Q: What chemical problem does this site on an HMA domain-containing protein from Orbiliaceae pose for a nanobody?

A: It is mostly β-strand, with acidic side chains and threonines among hydrophobic ones. A binder has to cover the nonpolar patches while satisfying nearby charges and backbone groups. All structures and outcomes here are computed rather than measured, with each change judged by how a model rates the interface.

Q: The target is: MSKEYGFEAEMSCSGCSGAIEKVLSRWKERQHNFLEYATDLTTKTVTVTAPESLSAKDIHDKIDNVKNVSSAWEVLADGTKKYYQFKPGQIGEPYLE

The starting nanobody, numbered sequentially rather than by an antibody scheme, is: QVQLVESGGGLVQAGGSLRLSCAASGSIFRISALGWYRQAPGKQRELVAAIRFSGSTNYADSVKGRFTISRDNAKNTVYLQMNSLKPGDTAVYYCNLRLYLRLETLEYWGQGTQVTVSS

Computed backbone of the complex, before any changes:
């Protein structure tokens, strides 16, 4: 089973989005070949589909190590979103809006 | 703003095939979910097929095994291959793009393309 996530990250230029994609592509290639991801500079959004064996924290930490992540949400099957709380430098527990 | 332009509709005999195309403008195609909806006269618009940014697909029961949705991120285009068409598939088919952002869900629709299946 896979989960779909969105992350807002600091992407001020194509170099920023490219850096995030490089880290995620290497992670996919070496460890998680079912990981899917994409970035969009205009919305400053990273989308990720990951197996349930990866937590939102695992994904957040990979992105955040490259560019600061300020928001995270899970997109559920019905299109509603489950948001994650943030503490300084850490992604927290999910909640529904 | 995103514009969606459908093509490939037309008149076809039952049992025939059509391929619909929908080209999207703008940068968000690759991170968006794409879908095809249809609306027959006097009926509500219904989902036909959807494909997530990851490539994962979902189909209405009435079209499973006959229709295939696919996407080409290099061309910003989503397709609907329709095989074994039935008169009940007659409808206007609409392309949909949906992006789930933090505080909003962006959604765009095409103008629609007519598919008519004759018996």
């Amino acid at each position: 089973m896979s989960k779909e996530y969105g992350f807002e990250a600091e992407m001020s230029c194509s170099g920023c989005s490219g850096a995030i994609e490089k880290v995620l592509s290497r992670w996919k290639e070496r460890q998680h070949n079912f990981l899917e991801y994409a970035t969009d500079l205009t919305t400053k959004t990273v989308t990720v589909t990951a197996p349930e064996s990866l937590s939102a924290k695992d994904i957040h930490d990979k992105i955040d190590n490259v560019k600061n992540v300020s928001s995270a949400w899970e997109v559920l099957a019905d299109g509603t979103k489950k948001y994650y709380q943030f503490k300084p430098g850490q992604i927290g527990e999910p909640y529904l809006e | 703003q995103v514009q969606l332009v459908e093509s490939g509709g037309g008149l076809v005999q039952a049992g025939g095939s059509l391929r619909l195309s929908c080209a999207a403008s703008g940068s968000i195609f690759r991170i968006s979910a794409l879908g095809w909806y249809r609306q027959a006269p006097g009926k509500q618009r219904e989902l036909v097929a959807a494909i997530r940014f990851s490539g994962s697909t979902n189909y209405a029961d009435s079209v499973k095994g006959r229709f295939t949705i696919s996407r080409d991120n290099a061309k910003n285009t989503v397709y609907l291959q329709m095989n074994s068409l039935k008169p009940g598939d007659t409808a206007v088919y609409y392309c949909n793009l949906r992006l789930y952002l933090r505080l909003e869900t962006l959604e765009y629709w095409g103008q629609g393309t007519q598919v008519t299946v004759s018996s």

What does I28→A + I31→F do in the binder's CDR1?

A: The mutant is predicted to bind far worse and cannot be placed reliably. I28 only grazes the target, while I31 rests against target A38, T39, D40 and T47, where a ring may be too bulky.

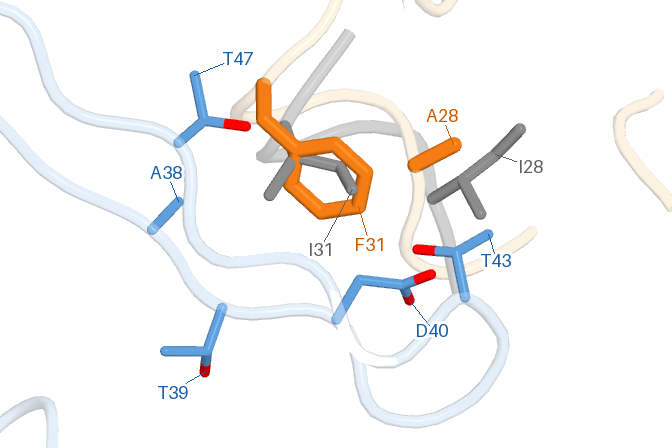
I28→A + I31→F near target A38, T39, D40, T43 and T47, with old side chains gray, new ones orange and target residues blue. The close-ups each come from a single predicted structure, whose polar contacts are dashed; the discussion ignores those that don't recur across predictions.

Q: And S27→H + R52→V?

A: Predicted affinity decreases. H27 keeps serine's hydrogen bonds to target D40 and T42. In CDR2, V52 gives up arginine's salt bridge to target E4 and finds no steady replacement, which may explain the loss.

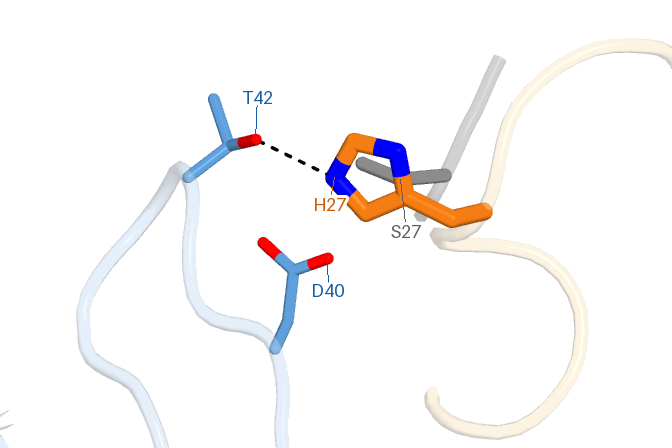
S27→H beside target D40 and T42.

Q: What about F53→S + T105→W?

A: Computed binding goes down sharply, and the pose becomes uncertain. F53 spans target E4, E36, Y37 and T47 to T49, far more than serine could cover. Tryptophan also replaces the CDR3 threonine that hydrogen-bonds to target K81.

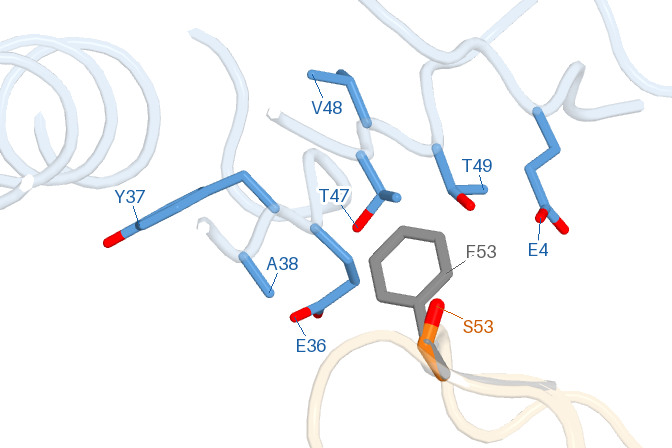
F53→S laid onto the earlier pose, near target E4, E36, Y37 and T47 to T49.

Q: How does I31→T + L101→E + R102→K fare?

A: Predicted binding is greatly reduced, with no dependable structure. Two hydrophobic contacts turn polar, including L101's against target T43. Lysine keeps R102's charge but lacks its broad, flat end, which may matter beside target E8, S71 and W73.

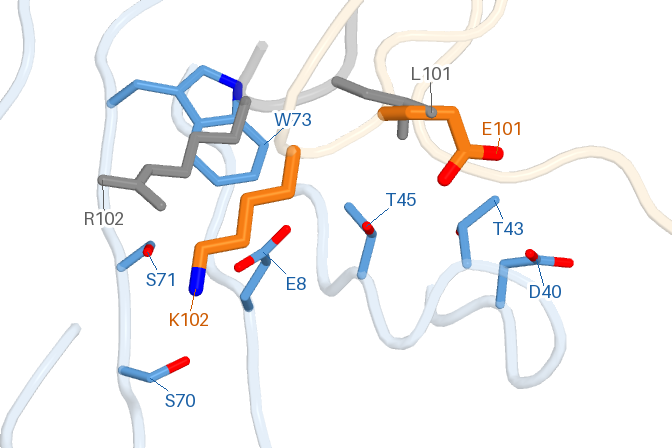
L101→E + R102→K laid onto the earlier pose, near target E8, T43, S71 and W73.

Q: S54→T + L103→E?

A: It is predicted to bind much worse, and its placement is unclear. S54 touches target E36 and T49, and L103 only brushes target K81. These modest contacts do not explain so large a drop.

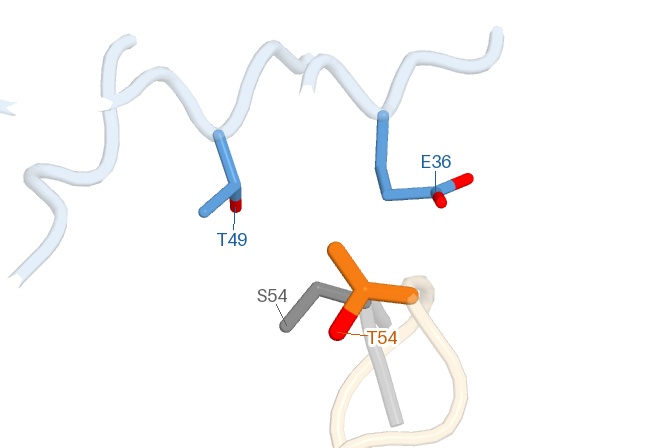
S54→T beside target E36 and T49.

Q: What happens with R30→K + I31→L?

A: Predicted affinity increases, making this the best design so far, and both changes carry forward. L31 keeps isoleucine's contacts and adds target T45, so its shape may fit better. The gain comes although K30 loses arginine's salt bridge to target E21 and only skims target A38 and T39.

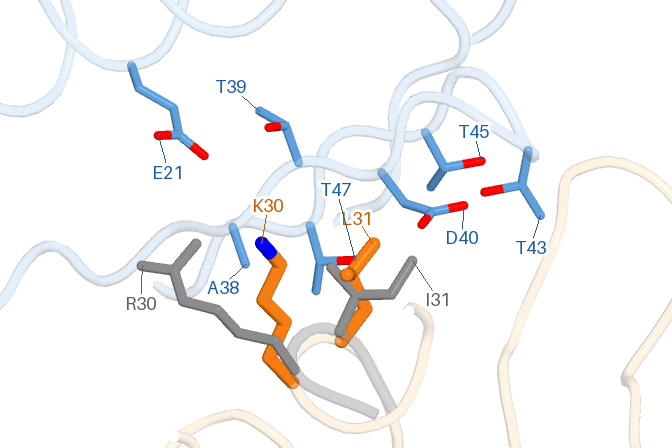
R30→K + I31→L near target E21, A38, T39, D40, T45 and T47.

Q: On that background, what about Y100→S + L103→F in CDR3?

A: Computed binding goes down steeply. Y100 lies against target V75, G79 and K81 and makes a backbone hydrogen bond to target W73. Serine leaves only faint contacts, and F103's firmer hold on target I91 apparently cannot compensate.

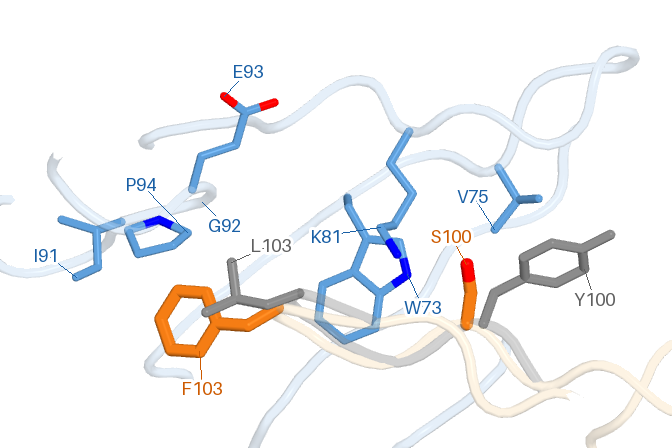
Y100→S + L103→F near target W73, V75, K81 and I91.

Q: And Y100→L + L103→T?

A: Predicted binding is heavily reduced, leaving no trustworthy pose. Leucine is hydrophobic but may fit poorly where Y100's flat ring lies. L103 has only glancing contacts with target K81, Y83 and I91, though threonine could share the blame.

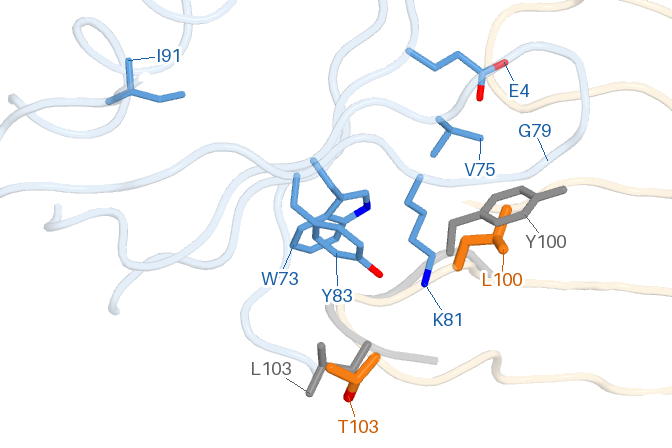
Y100→L + L103→T near target W73, V75, K81, Y83 and I91.

Q: What does F53→L + L99→P do?

A: The mutant is predicted to bind worse. Of F53's spread across the target strands, leucine retains only T47. Position 99 stays marginal, but proline may distort CDR3, and the binder's L31 and Y100 also lose some packing.

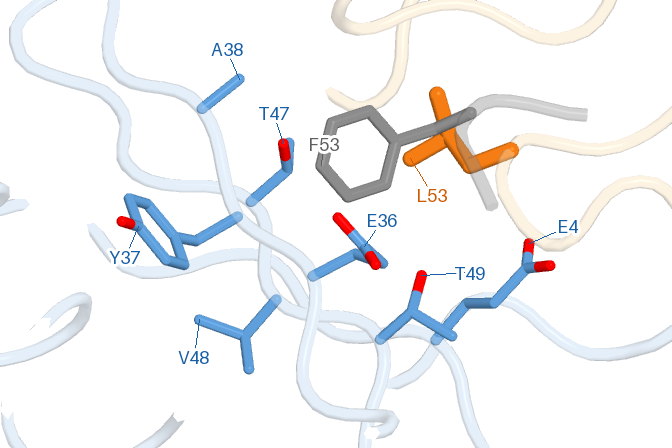
F53→L near target E36 to A38 and T47 to T49.

Q: How about K30→H + Y100→W?

A: Predicted affinity decreases. H30 gains a hydrogen bond to the backbone of target T39, while W100 keeps tyrosine's contacts and adds one to the backbone of target G79. The contacts do not account for the decline.

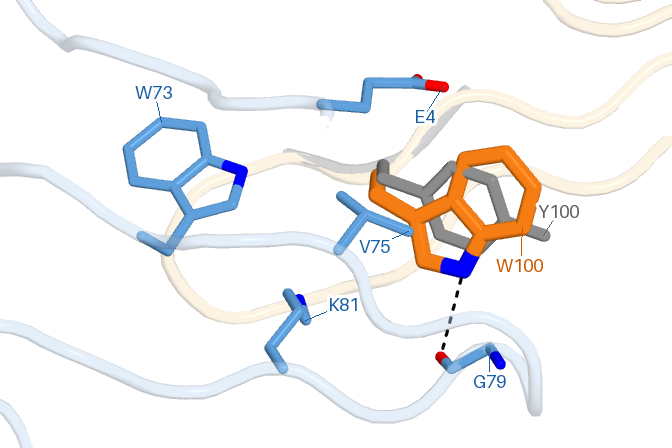
Y100→W near target W73, V75, G79 and K81.

Q: And I28→R + R52→I + S54→Q?

A: This mutant is predicted to bind far better and becomes the best design so far, with all three changes kept. R28 brings a positive side chain against target D40. I52 trades arginine's salt bridge to target E4 and hydrogen bond to target A77 for packing against both and V75. Q54 reaches target E36 and makes a backbone hydrogen bond to target T49.

Nearby, the binder's F53 shifts toward target V75, while its K30 and S56 hydrogen-bond to the backbones of target Y37 and S2, respectively. A better-seated CDR2 may help, but no single change can be credited.

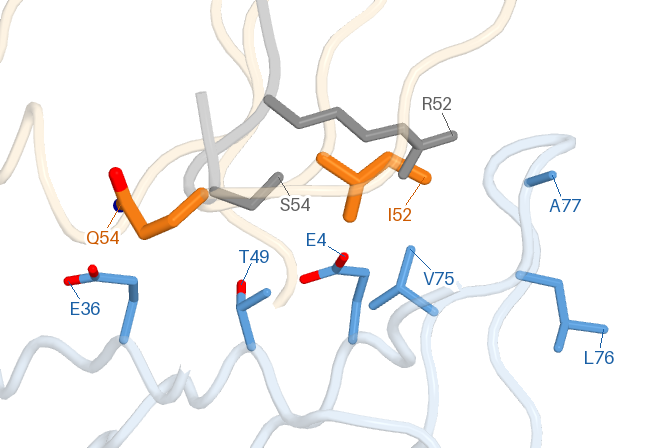
R52→I + S54→Q near target E4, E36, T49, V75 and A77.

Q: From there, what about F53→K + E104→Y?

A: Computed binding goes down a long way, and no reliable arrangement emerges. F53 now sits against target E4, Y5, T47 and V75, where lysine could complement the acid but would supply no ring. E104 binds target K81 through its backbone, so tyrosine's role is unclear.

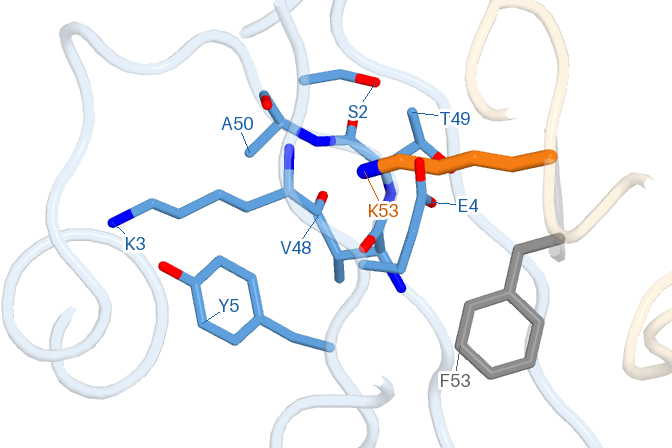
F53→K laid onto the earlier pose, near target E4, Y5 and T49.

Q: F53→Y + S56→E + L101→N?

A: Predicted binding is severely reduced, with the pose in doubt. S56 hydrogen-bonds to target S2 and E4, so glutamate there would probably repel E4. Tyrosine adds a hydroxyl to a packed ring, and asparagine replaces L101's hydrophobic contact with target T43.

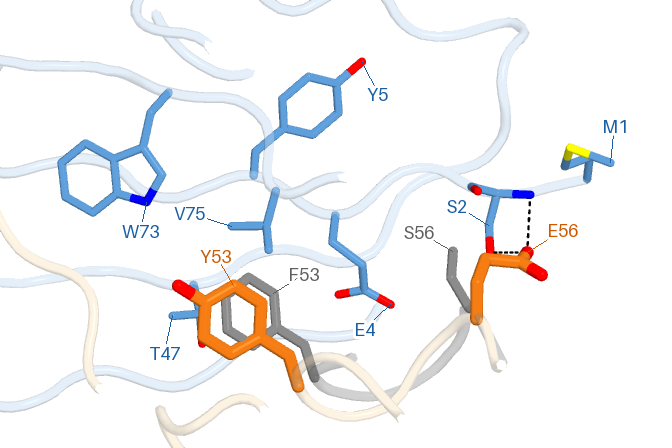
F53→Y + S56→E near target S2, E4, Y5, T47 and V75.

Q: How does L31→Y + Y100→I + L101→M fare?

A: It is predicted to bind much worse and has no convincing placement. Tyrosine may crowd L31's spot by target T45 and T47, while isoleucine removes Y100's ring and the hydroxyl that presumably now bonds to target G79. Methinone's part at 101 cannot be separated out.

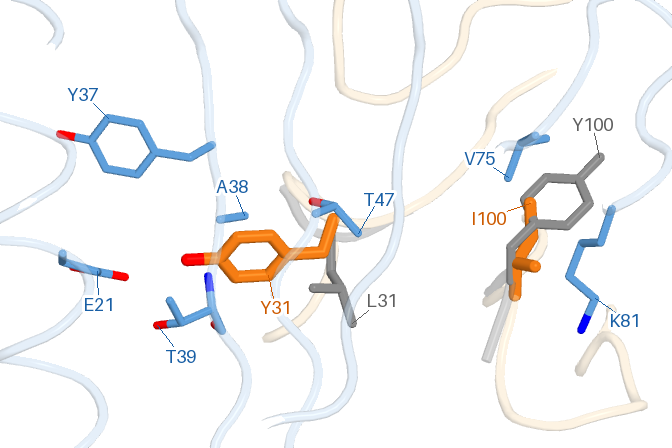
L31→Y + Y100→I laid onto the earlier pose, near target A38, T39, T47, V75 and K81.

Q: And L31→W + Q54→M + T105→S?

A: Predicted affinity decreases greatly, and the complex is unresolved. Like the other aromatics at 31, tryptophan may be too large. Methionine also removes Q54's amide beside target E36, whereas T105 has little contact with target K81 to lose.

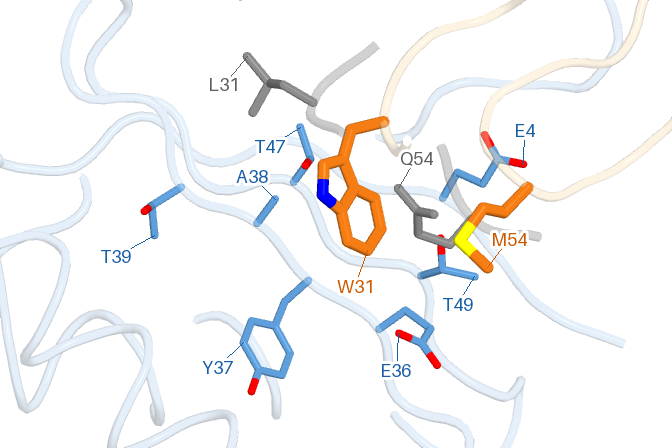
L31→W + Q54→M near target E36, A38, T39, T47 and T49.

Q: What about I52→V + Y100→F + L103→V?

A: Computed binding goes down sharply. V52 no longer reaches target A77, and F100 keeps the ring's packing but loses the hydrogen bond to target G79. V103 gains a backbone bond to target K81. Several small losses may add up, though they hardly explain the size of the drop.

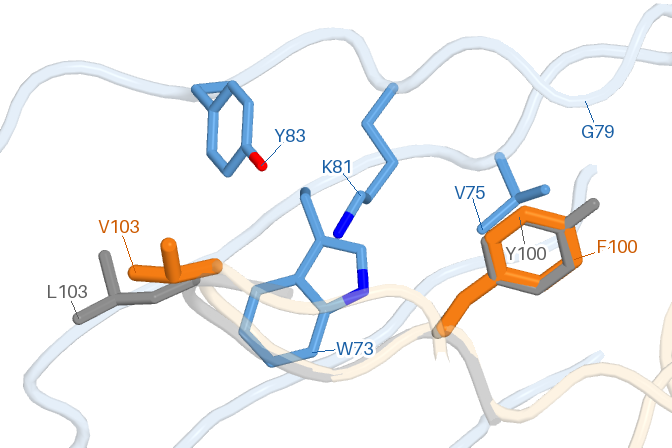
Y100→F + L103→V near target W73, V75, G79, K81 and Y83.

Q: And T57→I + R102→N?

A: Predicted binding is improved, and both changes stay. Position 57 has no steady target contact before or after. N102 exchanges arginine's salt bridge with target E8 for hydrogen bonds to E8 and S71, still touching target W73. The backbone bond to target Y83 passes from binder residue 102 to L101 and L103. The shorter side chain may let CDR3 settle closer, although an indirect effect of I57 remains possible.

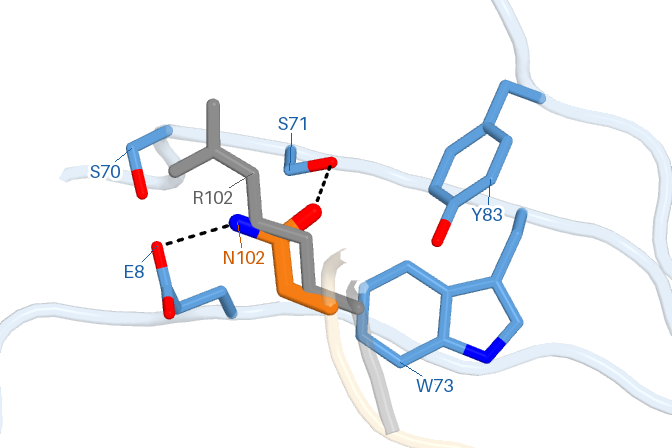
R102→N near target E8, S71, W73 and Y83.

Q: Which design is best overall?

A: The one carrying I28→R + R30→K + I31→L + R52→I + S54→Q + T57→I + R102→N. It is predicted to bind far better than the start, with a confidently modelled interface.

Its sequence is: QVQLVESGGGLVQAGGSLRLSCAASGSRFKLSALGWYRQAPGKQRELVAAIIFQGSINYADSVKGRFTISRDNAKNTVYLQMNSLKPGDTAVYYCNLRLYLNLETLEYWGQGTQVTVSS

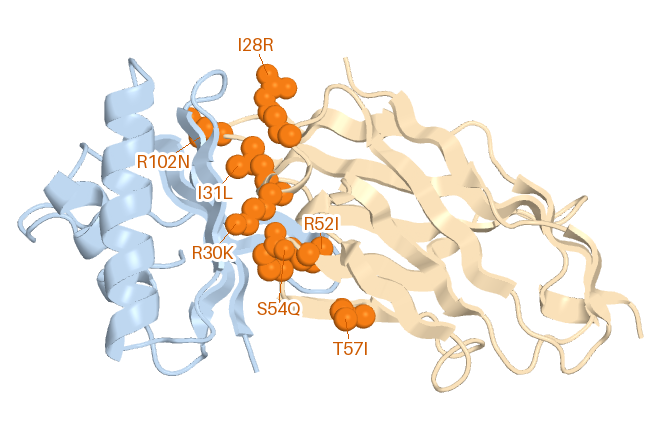
The final complex, with the target pale blue, the binder pale orange and side chains that differ from the start as orange spheres.

Q: What does this target want from a binder?

A: Every mutant combines changes, so each preference is an inference. In CDR1, the predictions favor arginine at 28, forming a salt bridge with target D40, lysine at 30, and leucine at 31 against target A38 to D40, T45 and T47. In CDR2, they favor isoleucine at 52 and phenylalanine at 53 over target E4 and V75, glutamine at 54 by target E36 and T49, and a small hydrogen-bonding serine at 56.

In CDR3, they favor tyrosine at 100 against target V75, G79 and K81, leucine at 101 by target T43 and T45, and asparagine at 102 by target E8 and S71, with backbone bonds to target W73, K81 and Y83.

They argue against aromatics at 31, replacing F53 or Y100, polar residues at 101, and an acid facing target E4. Close packing and backbone hydrogen bonds appear to count for more than keeping every salt bridge.